The target is a bacterial EPS-associated transcriptional regulator of the MarR family. The site of interest runs along one of its helices and takes in the loop and strand just before it.

The target sequence, which may be a single domain of the protein: MDEHHLKLLRELTKEPGISQRELARRLGISLGKVNYLLKALINKGYVKIKRFKNSNNKLAYMYILTPRGISQKLELTYKFLKRKSEEYERLKREIEELKNDLET

The starting design, a 77-residue minibinder: SMERAAKEFVEELFKILNAGEADDAVEAFELMVKFFKKKGGEYYLRLLIKLSREELKKSPASEEDKEKLRKAIEAAA

Folding the sequences together gives this model.
């Protein structure tokens, strides 16, 4: 499971026209790594590029999740939320145990 | 939370529809339905359907494109 893949898919959902430089900034990774990850997602069929002309009649690009990409993002999100829910319950128990130790 | 995740997936679904990719939106919706049925999430399936119905009313997509997605939503209901 690739944490950067989920973060990248989430950012593309928020802003399909986001630049690779801004993605690098938000993910805290190099521009080269963003380019590599995007190429990997496109090659796997999870992301496609849609070209359009903007209001200045210049060519612009959007990164759009394919149906397979949405399905993959859904699977990754489910696994992430399940892990975080389990972690929360474990931490909650651990905190209660420490509180009980301090009271004895 | 899975409720927040369901809202995000509906938002994403409608970005696809509103971009003129109605056939892809229908495929994506059907994959989401299959996922929630498989994972035993009947509550989240009903939530998905409810949210999709609400967002469809607000969508600026063509009536033809909206009708394609509407049929898929009601088939899953």
């Amino acid at each position: 499971m690739d944490e950067h893949h989920l973060k990248l898919l989430r950012e593309l959902t928020k802003e399909p026209g986001i630049s690779q430089r801004e993605l690098a900034r938000r993910l805290g990774i190099s521009l080269g790594k963003v380019n590599y990850l995007l190429k990997a997602l496109i090659n796997k069929g999870y992301v496609k590029i849609k070209r359009f002309k903007n209001s200045n009649n210049k060519l612009a690009y959007m990164y759009i999740l394919t149906p397979r990409g949405i399905s993959q993002k859904l699977e990754l999100t489910y696994k992430f939320l399940k892990r975080k829910s389990e972690e929360y319950e474990r931490l909650k128990r651990e905190i209660e145990e420490l509180k009980n130790d301090l009271e004895t | 939370s899975m409720e927040r995740a369901a809202k995000e997936f509906v938002e994403e679904l409608f970005k696809i529809l509103n971009a003129g990719e109605a056939d892809d939106a229908v495929e994506a919706f059907e994959l989401m339905v299959k996922f929630f049925k498989k994972k035993g999430g009947e509550y989240y399936l009903r939530l998905l359907i409810k949210l999709s119905r609400e967002e469809l009313k607000k969508s600026p997509a063509s009536e033809e494109d909206k009708e394609k997605l509407r049929k898929a939503i009601e088939a899953a209901a």

Each trial makes a mutation in the current lead, meaning the best design so far. All structures and binding effects here come from computation, and none has been measured.

## Trial 1: D24K

The D24K variant is predicted to bind less tightly than the starting design. The mutation reverses a charge in the binder's second helix, but neither version can be placed reliably on the target, so contacts offer no explanation.

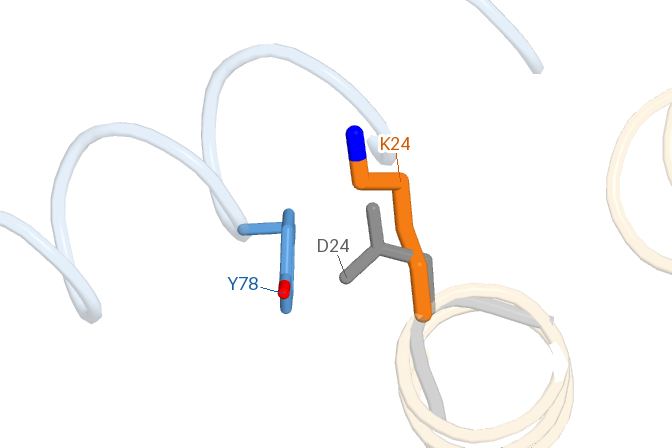
D24K near target Y78, with the old binder laid onto the new pose, the old side chain in gray, the new one in orange and the target in blue. Only one of the repeated predictions is pictured each time, with dashes for its possible hydrogen bonds; the text counts only contacts that most of the models share.

## Trial 2: F36M

What F36M does, basically, is reduce predicted binding. An aromatic ring in the binder's second helix becomes a flexible hydrophobic chain, and there is still no dependable model of the complex to interpret.

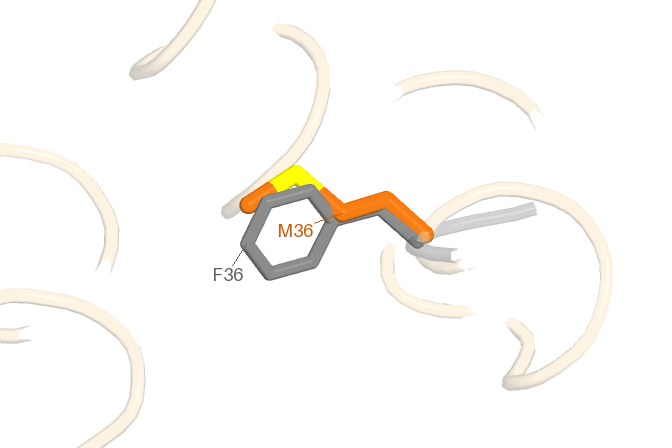
F36M, with the old binder laid onto the new pose and no target residue near enough to draw.

## Trial 3: F36H

So, F36H versus the starting design: the variant is expected to bind more weakly. Its placement is again uncertain. Since both methionine and the more polar histidine fall short, this position may prefer a large hydrophobic ring. The starting design remains the lead.

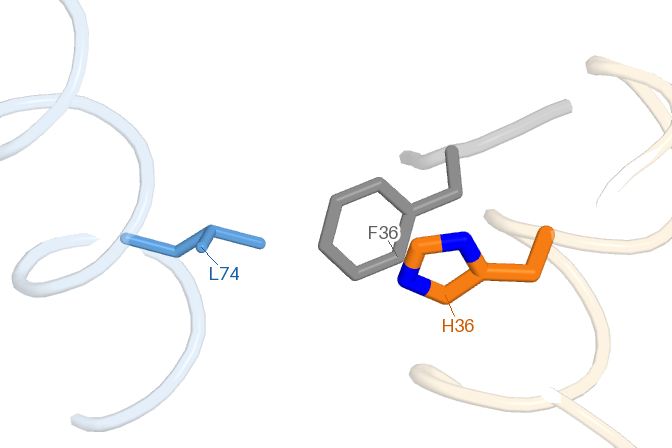
F36H beside target L74.

## Trial 4: I16Y

The I16Y variant is predicted to bind far more tightly than the starting design, and it becomes the current lead. The binder now has a well-defined place on the target. Y16, in its first helix, hydrogen-bonds to the backbone of target L65 and rests against target T66 and P67.

Tyrosine offers a flat ring that suits proline and a hydroxyl that isoleucine lacks. Together, they plausibly anchor the binder where the target's strand leads into its helix.

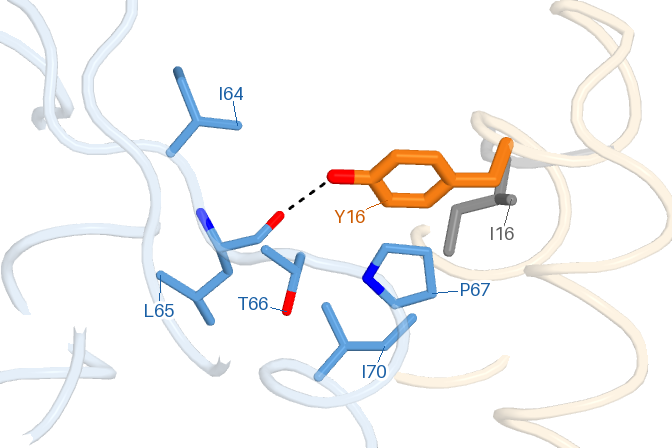
I16Y with target I64, L65, T66, P67 and I70, the old binder laid onto the new pose.

## Trial 5: G41D

G41D basically leaves predicted binding as it was. G41, in a binder loop, only grazes target Y78. Aspartate packs against that tyrosine, hydrogen-bonds to it and forms a salt bridge with target K82, while binder K39 also meets the ring. The cost of pulling water off charged groups may cancel these gains, and the lead keeps glycine.

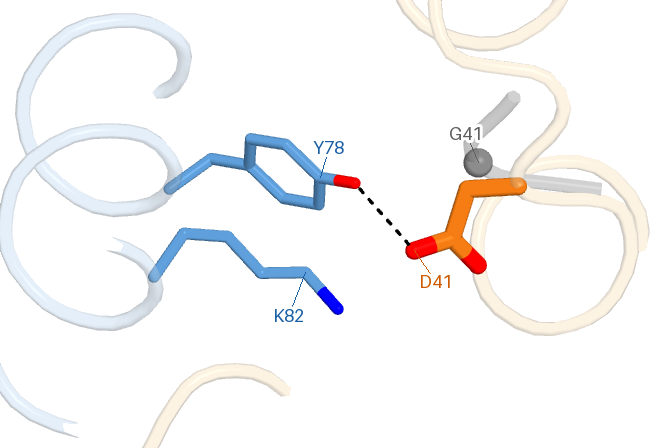
G41D with target Y78 and K82.

## Trial 6: D24E

D24E versus the current lead: the two are predicted to bind about equally. Both acids lie against target P67, so glutamate's extra length seems to add nothing useful. D24 stays.

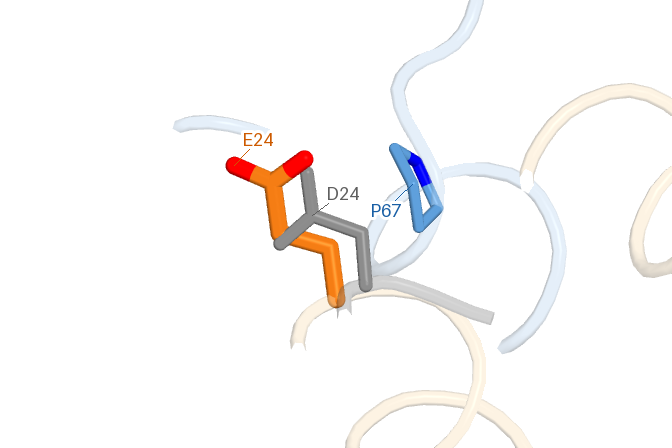
D24E next to target P67.

## Trial 7: M32R

The M32R variant is predicted to bind far less tightly than the current lead. M32, in the binder's second helix, nestles against target S71, L74 and E75. With arginine there, the binder no longer has a reliable placement. Target E75 might look like a partner for a positive charge, but burying that charge beside a leucine probably costs more than pairing could repay.

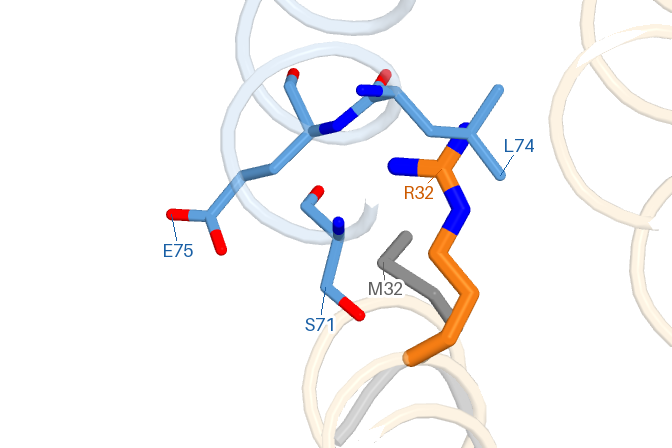
M32R laid onto the earlier design's pose, with target S71, L74 and E75.

## Trial 8: E27V

What E27V does is leave computed binding about where it was. E27, on the binder's second helix, packs against target R68 and forms a salt bridge with it, whereas valine hardly reaches it. That charge pair appears dispensable, though with nothing gained, the lead keeps E27.

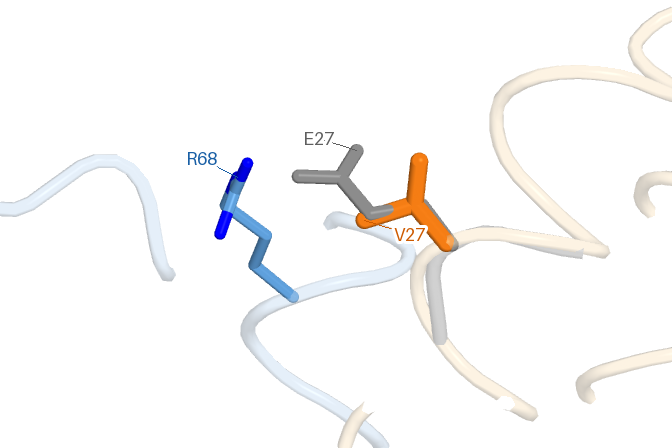
E27V beside target R68.

## Trial 9: F35M

So, F35M versus the current lead: predicted binding is about the same. F35, in the binder's second helix, covers target E75, Y78 and K79, while methionine meets target L74 and E75. Elsewhere, binder K39 gains packing with target Y78, and binder E27 loses its packing with target R68. This looks like an even trade, and F35 stays.

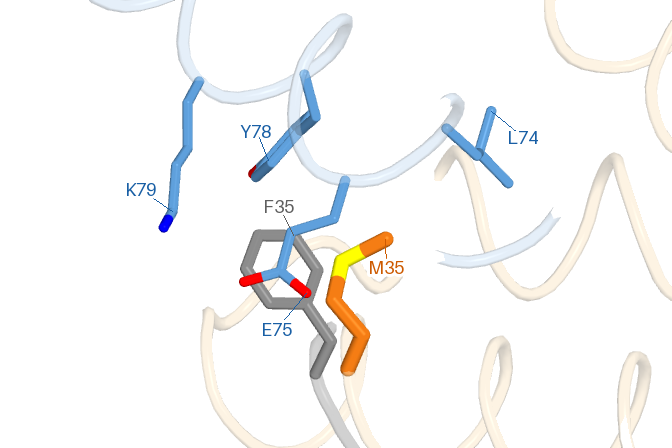
F35M with target L74, E75, Y78 and K79.

## Trial 10: F9S

The F9S variant is predicted to bind more tightly than the current lead. F9, in the binder's first helix, presses against target I70, S71 and L74, whereas serine only brushes I70 and L74.

The surrounding interface shifts too. Binder M2 gains contact with target L74, binder E12 with target T13, and binder Y16 with target I70. In exchange, binder Y16 and E27 lose their packing with target T66 and R68, respectively, and the backbone of binder A28 loses a hydrogen bond to target S71. Removing a bulky ring may let the helices settle more comfortably. The current lead now carries F9S/I16Y.

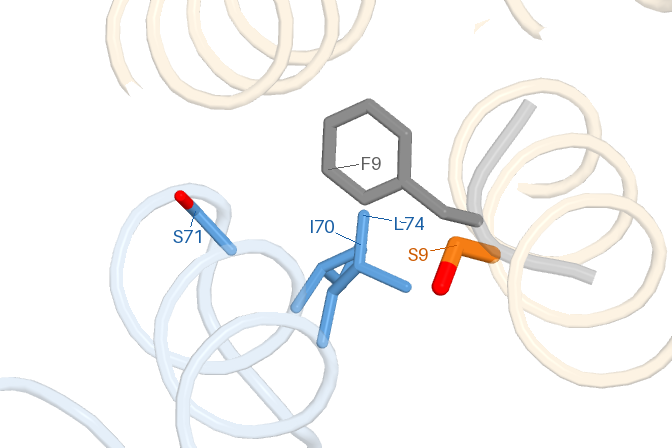
F9S with target I70, S71 and L74.

## Trial 11: M32F

What M32F does is sharply reduce predicted binding. In the lead, M32 fits against target I70, S71 and L74. Phenylalanine keeps I70 and L74, but binder M2 loses its hold on target L74, T77 and L81.

New contacts do not make up the difference: binder Y16 hydrogen-bonds to the backbone of target T66, binder L31 meets target P67, and binder F35 meets target L74. The rigid ring probably acts as a wedge in the middle of the interface.

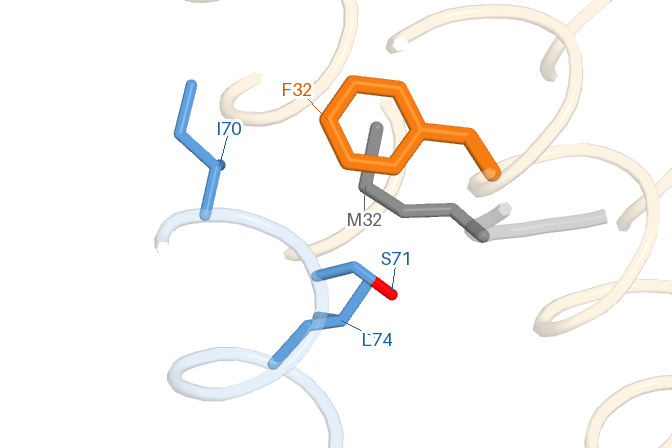
M32F with target I70, S71 and L74.

## Trial 12: Y16F

Y16F versus the current lead: the variant is expected to bind more weakly. The ring still lies against target P67 and I70 and adds T66, but the hydrogen bond to the backbone of target L65 is gone. Binder M32 also loses contact with target I70. Because the mutation removes only the hydroxyl, it is good evidence that this group contributes.

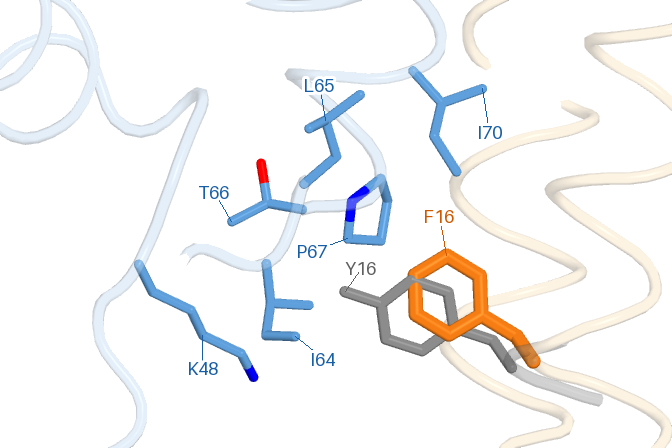
Y16F with target K48, I64, L65, T66, P67 and I70.

## Trial 13: M2I

The M2I variant is predicted to bind about as tightly as the current lead. M2, at the start of the binder's first helix, spans target L74, T77, Y78 and L81. The shorter isoleucine reaches only Y78 and L81, which is apparently enough hydrophobic cover. M2 stays.

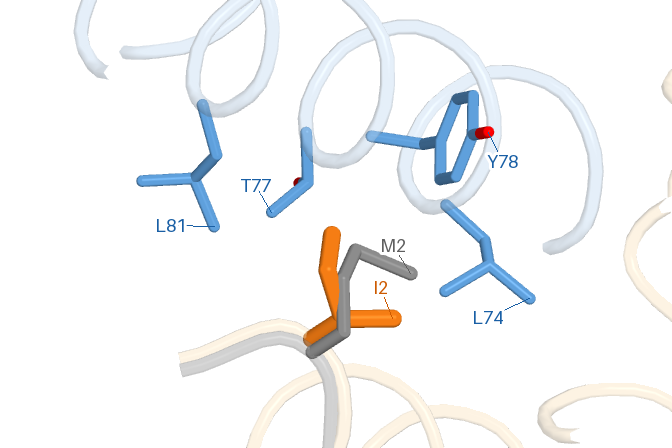
M2I with target L74, T77, Y78 and L81.

## Trial 14: S1L

What S1L does, basically, is weaken predicted binding. Serine at the binder's tip scarcely touches target L81. Leucine packs against it, and binder E8 gains a salt bridge with target R10. Both changes look helpful, so the contacts do not explain the loss.

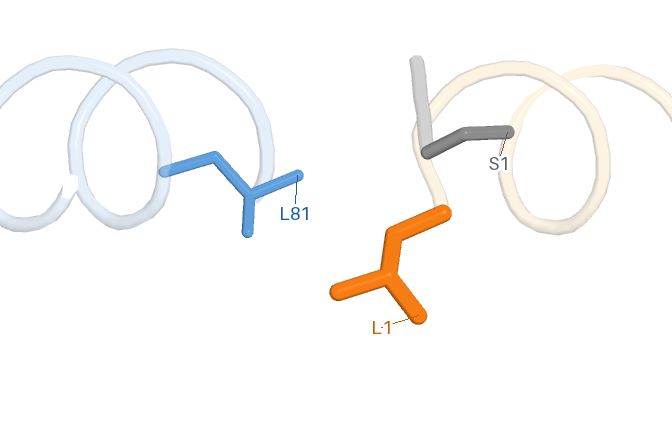
S1L beside target L81.

## Trial 15: D24Y

So, D24Y versus the current lead: the variant is modelled as the weaker binder. Tyrosine sits against target P67 just as aspartate does, and the salt bridge between binder E8 and target R10 appears again. The contacts reveal no clear cause, though the position may dislike large side chains that lack a negative charge.

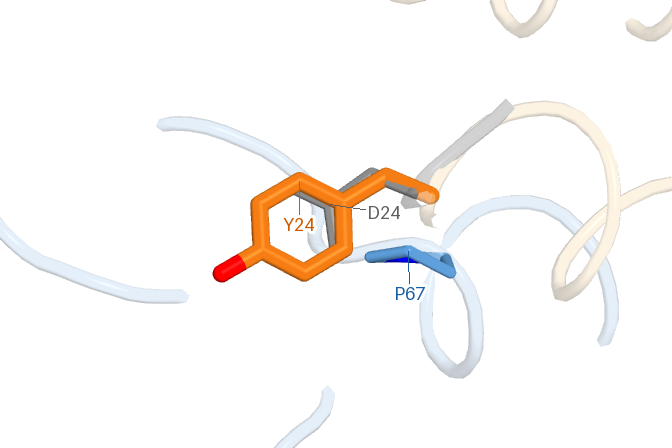
D24Y next to target P67.

## Trial 16: L31T

The L31T variant is predicted to bind less tightly than the current lead. L31, in the binder's second helix, leans on target R68 and S71. Threonine keeps only S71, and binder M32 slips away from target I70. The shorter, more polar side chain probably cannot cover the hydrocarbon stretch of the target's arginine as leucine can.

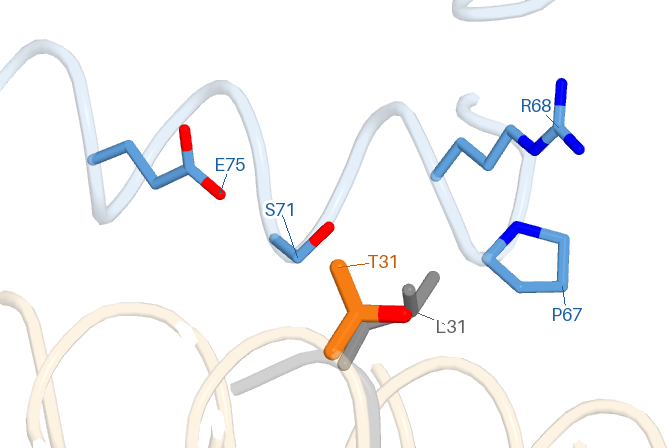
L31T with target P67, R68, S71 and E75.

## Trial 17: D24P

D24P leaves predicted binding essentially unchanged. Proline drops the charge and makes only glancing contact with target P67, which suggests that neither aspartate's charge nor its packing there is essential. The lead keeps D24.

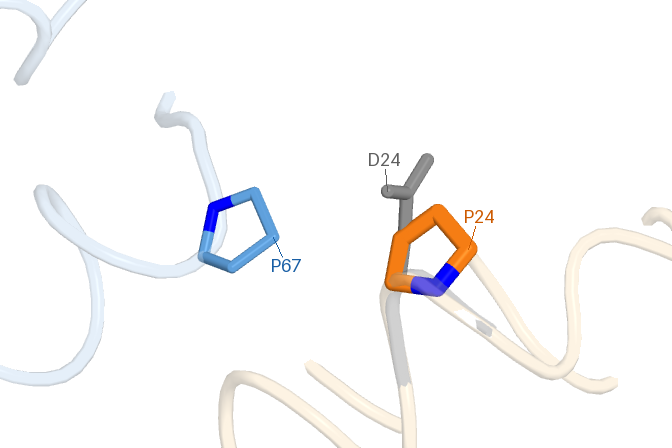
D24P next to target P67.

## Trial 18: M32V

M32V versus the current lead: they are predicted to bind about the same. Of methionine's contacts with target I70, S71 and L74, valine retains only L74. Binder M2 loses target L74 and T77, and binder A5 also loses T77.

Meanwhile, binder E8 forms a salt bridge with target K73, binder K15 hydrogen-bonds to the backbone of target T13, and binder L31 meets target P67. The interface seems able to adjust around a smaller hydrophobic residue here, though not around arginine or phenylalanine. M32 stays.

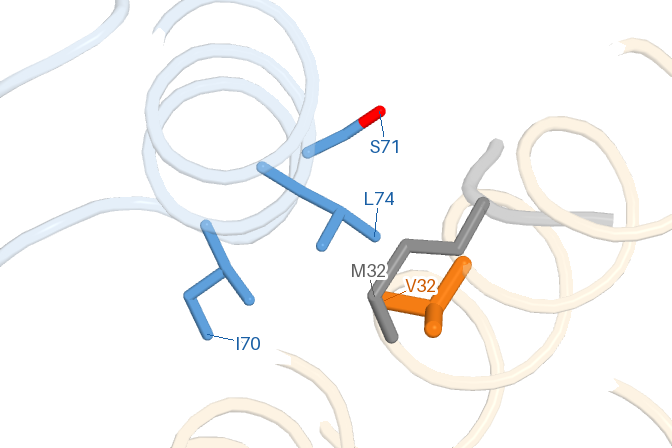
M32V with target I70, S71 and L74.

## What this target wants

The best design overall is F9S/I16Y, which has a confidently modelled interface and is predicted to bind far more tightly than the start.

Its sequence: SMERAAKESVEELFKYLNAGEADDAVEAFELMVKFFKKKGGEYYLRLLIKLSREELKKSPASEEDKEKLRKAIEAAA

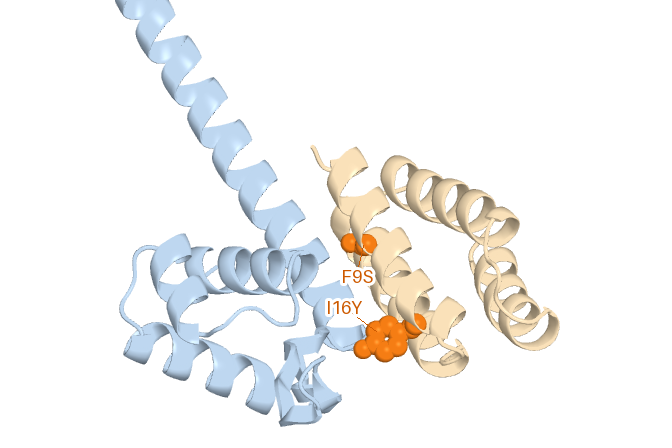
The whole final complex, with the target in pale blue, the binder in pale orange and the F9S/I16Y side chains as orange spheres.

The predictions favor tyrosine at binder position 16, with its ring against target P67 and I70 and its hydroxyl reaching the backbone of target L65. Opposite target I70, S71 and L74, they favor modest bulk: a small serine at binder position 9, and methionine or valine at 32.

Hydrophobic side chains extend the interface along the target helix. Leucine is preferred over threonine at binder position 31, while methionine or isoleucine serves at 2, and phenylalanine or methionine at 35. Binder F36, which rests on target L74, also looks worth keeping, although its alternatives were tried only before the binder had a reliable placement.

Above all, the predictions argue against arginine or phenylalanine at binder position 32. They also disfavor lysine or tyrosine at 24 and leucine at 1. Adding or removing a salt bridge at the edge, through binder position 41 or 27, makes little predicted difference. What they favor is a hydrogen-bonded aromatic anchor beside a hydrophobic face that fits without crowding.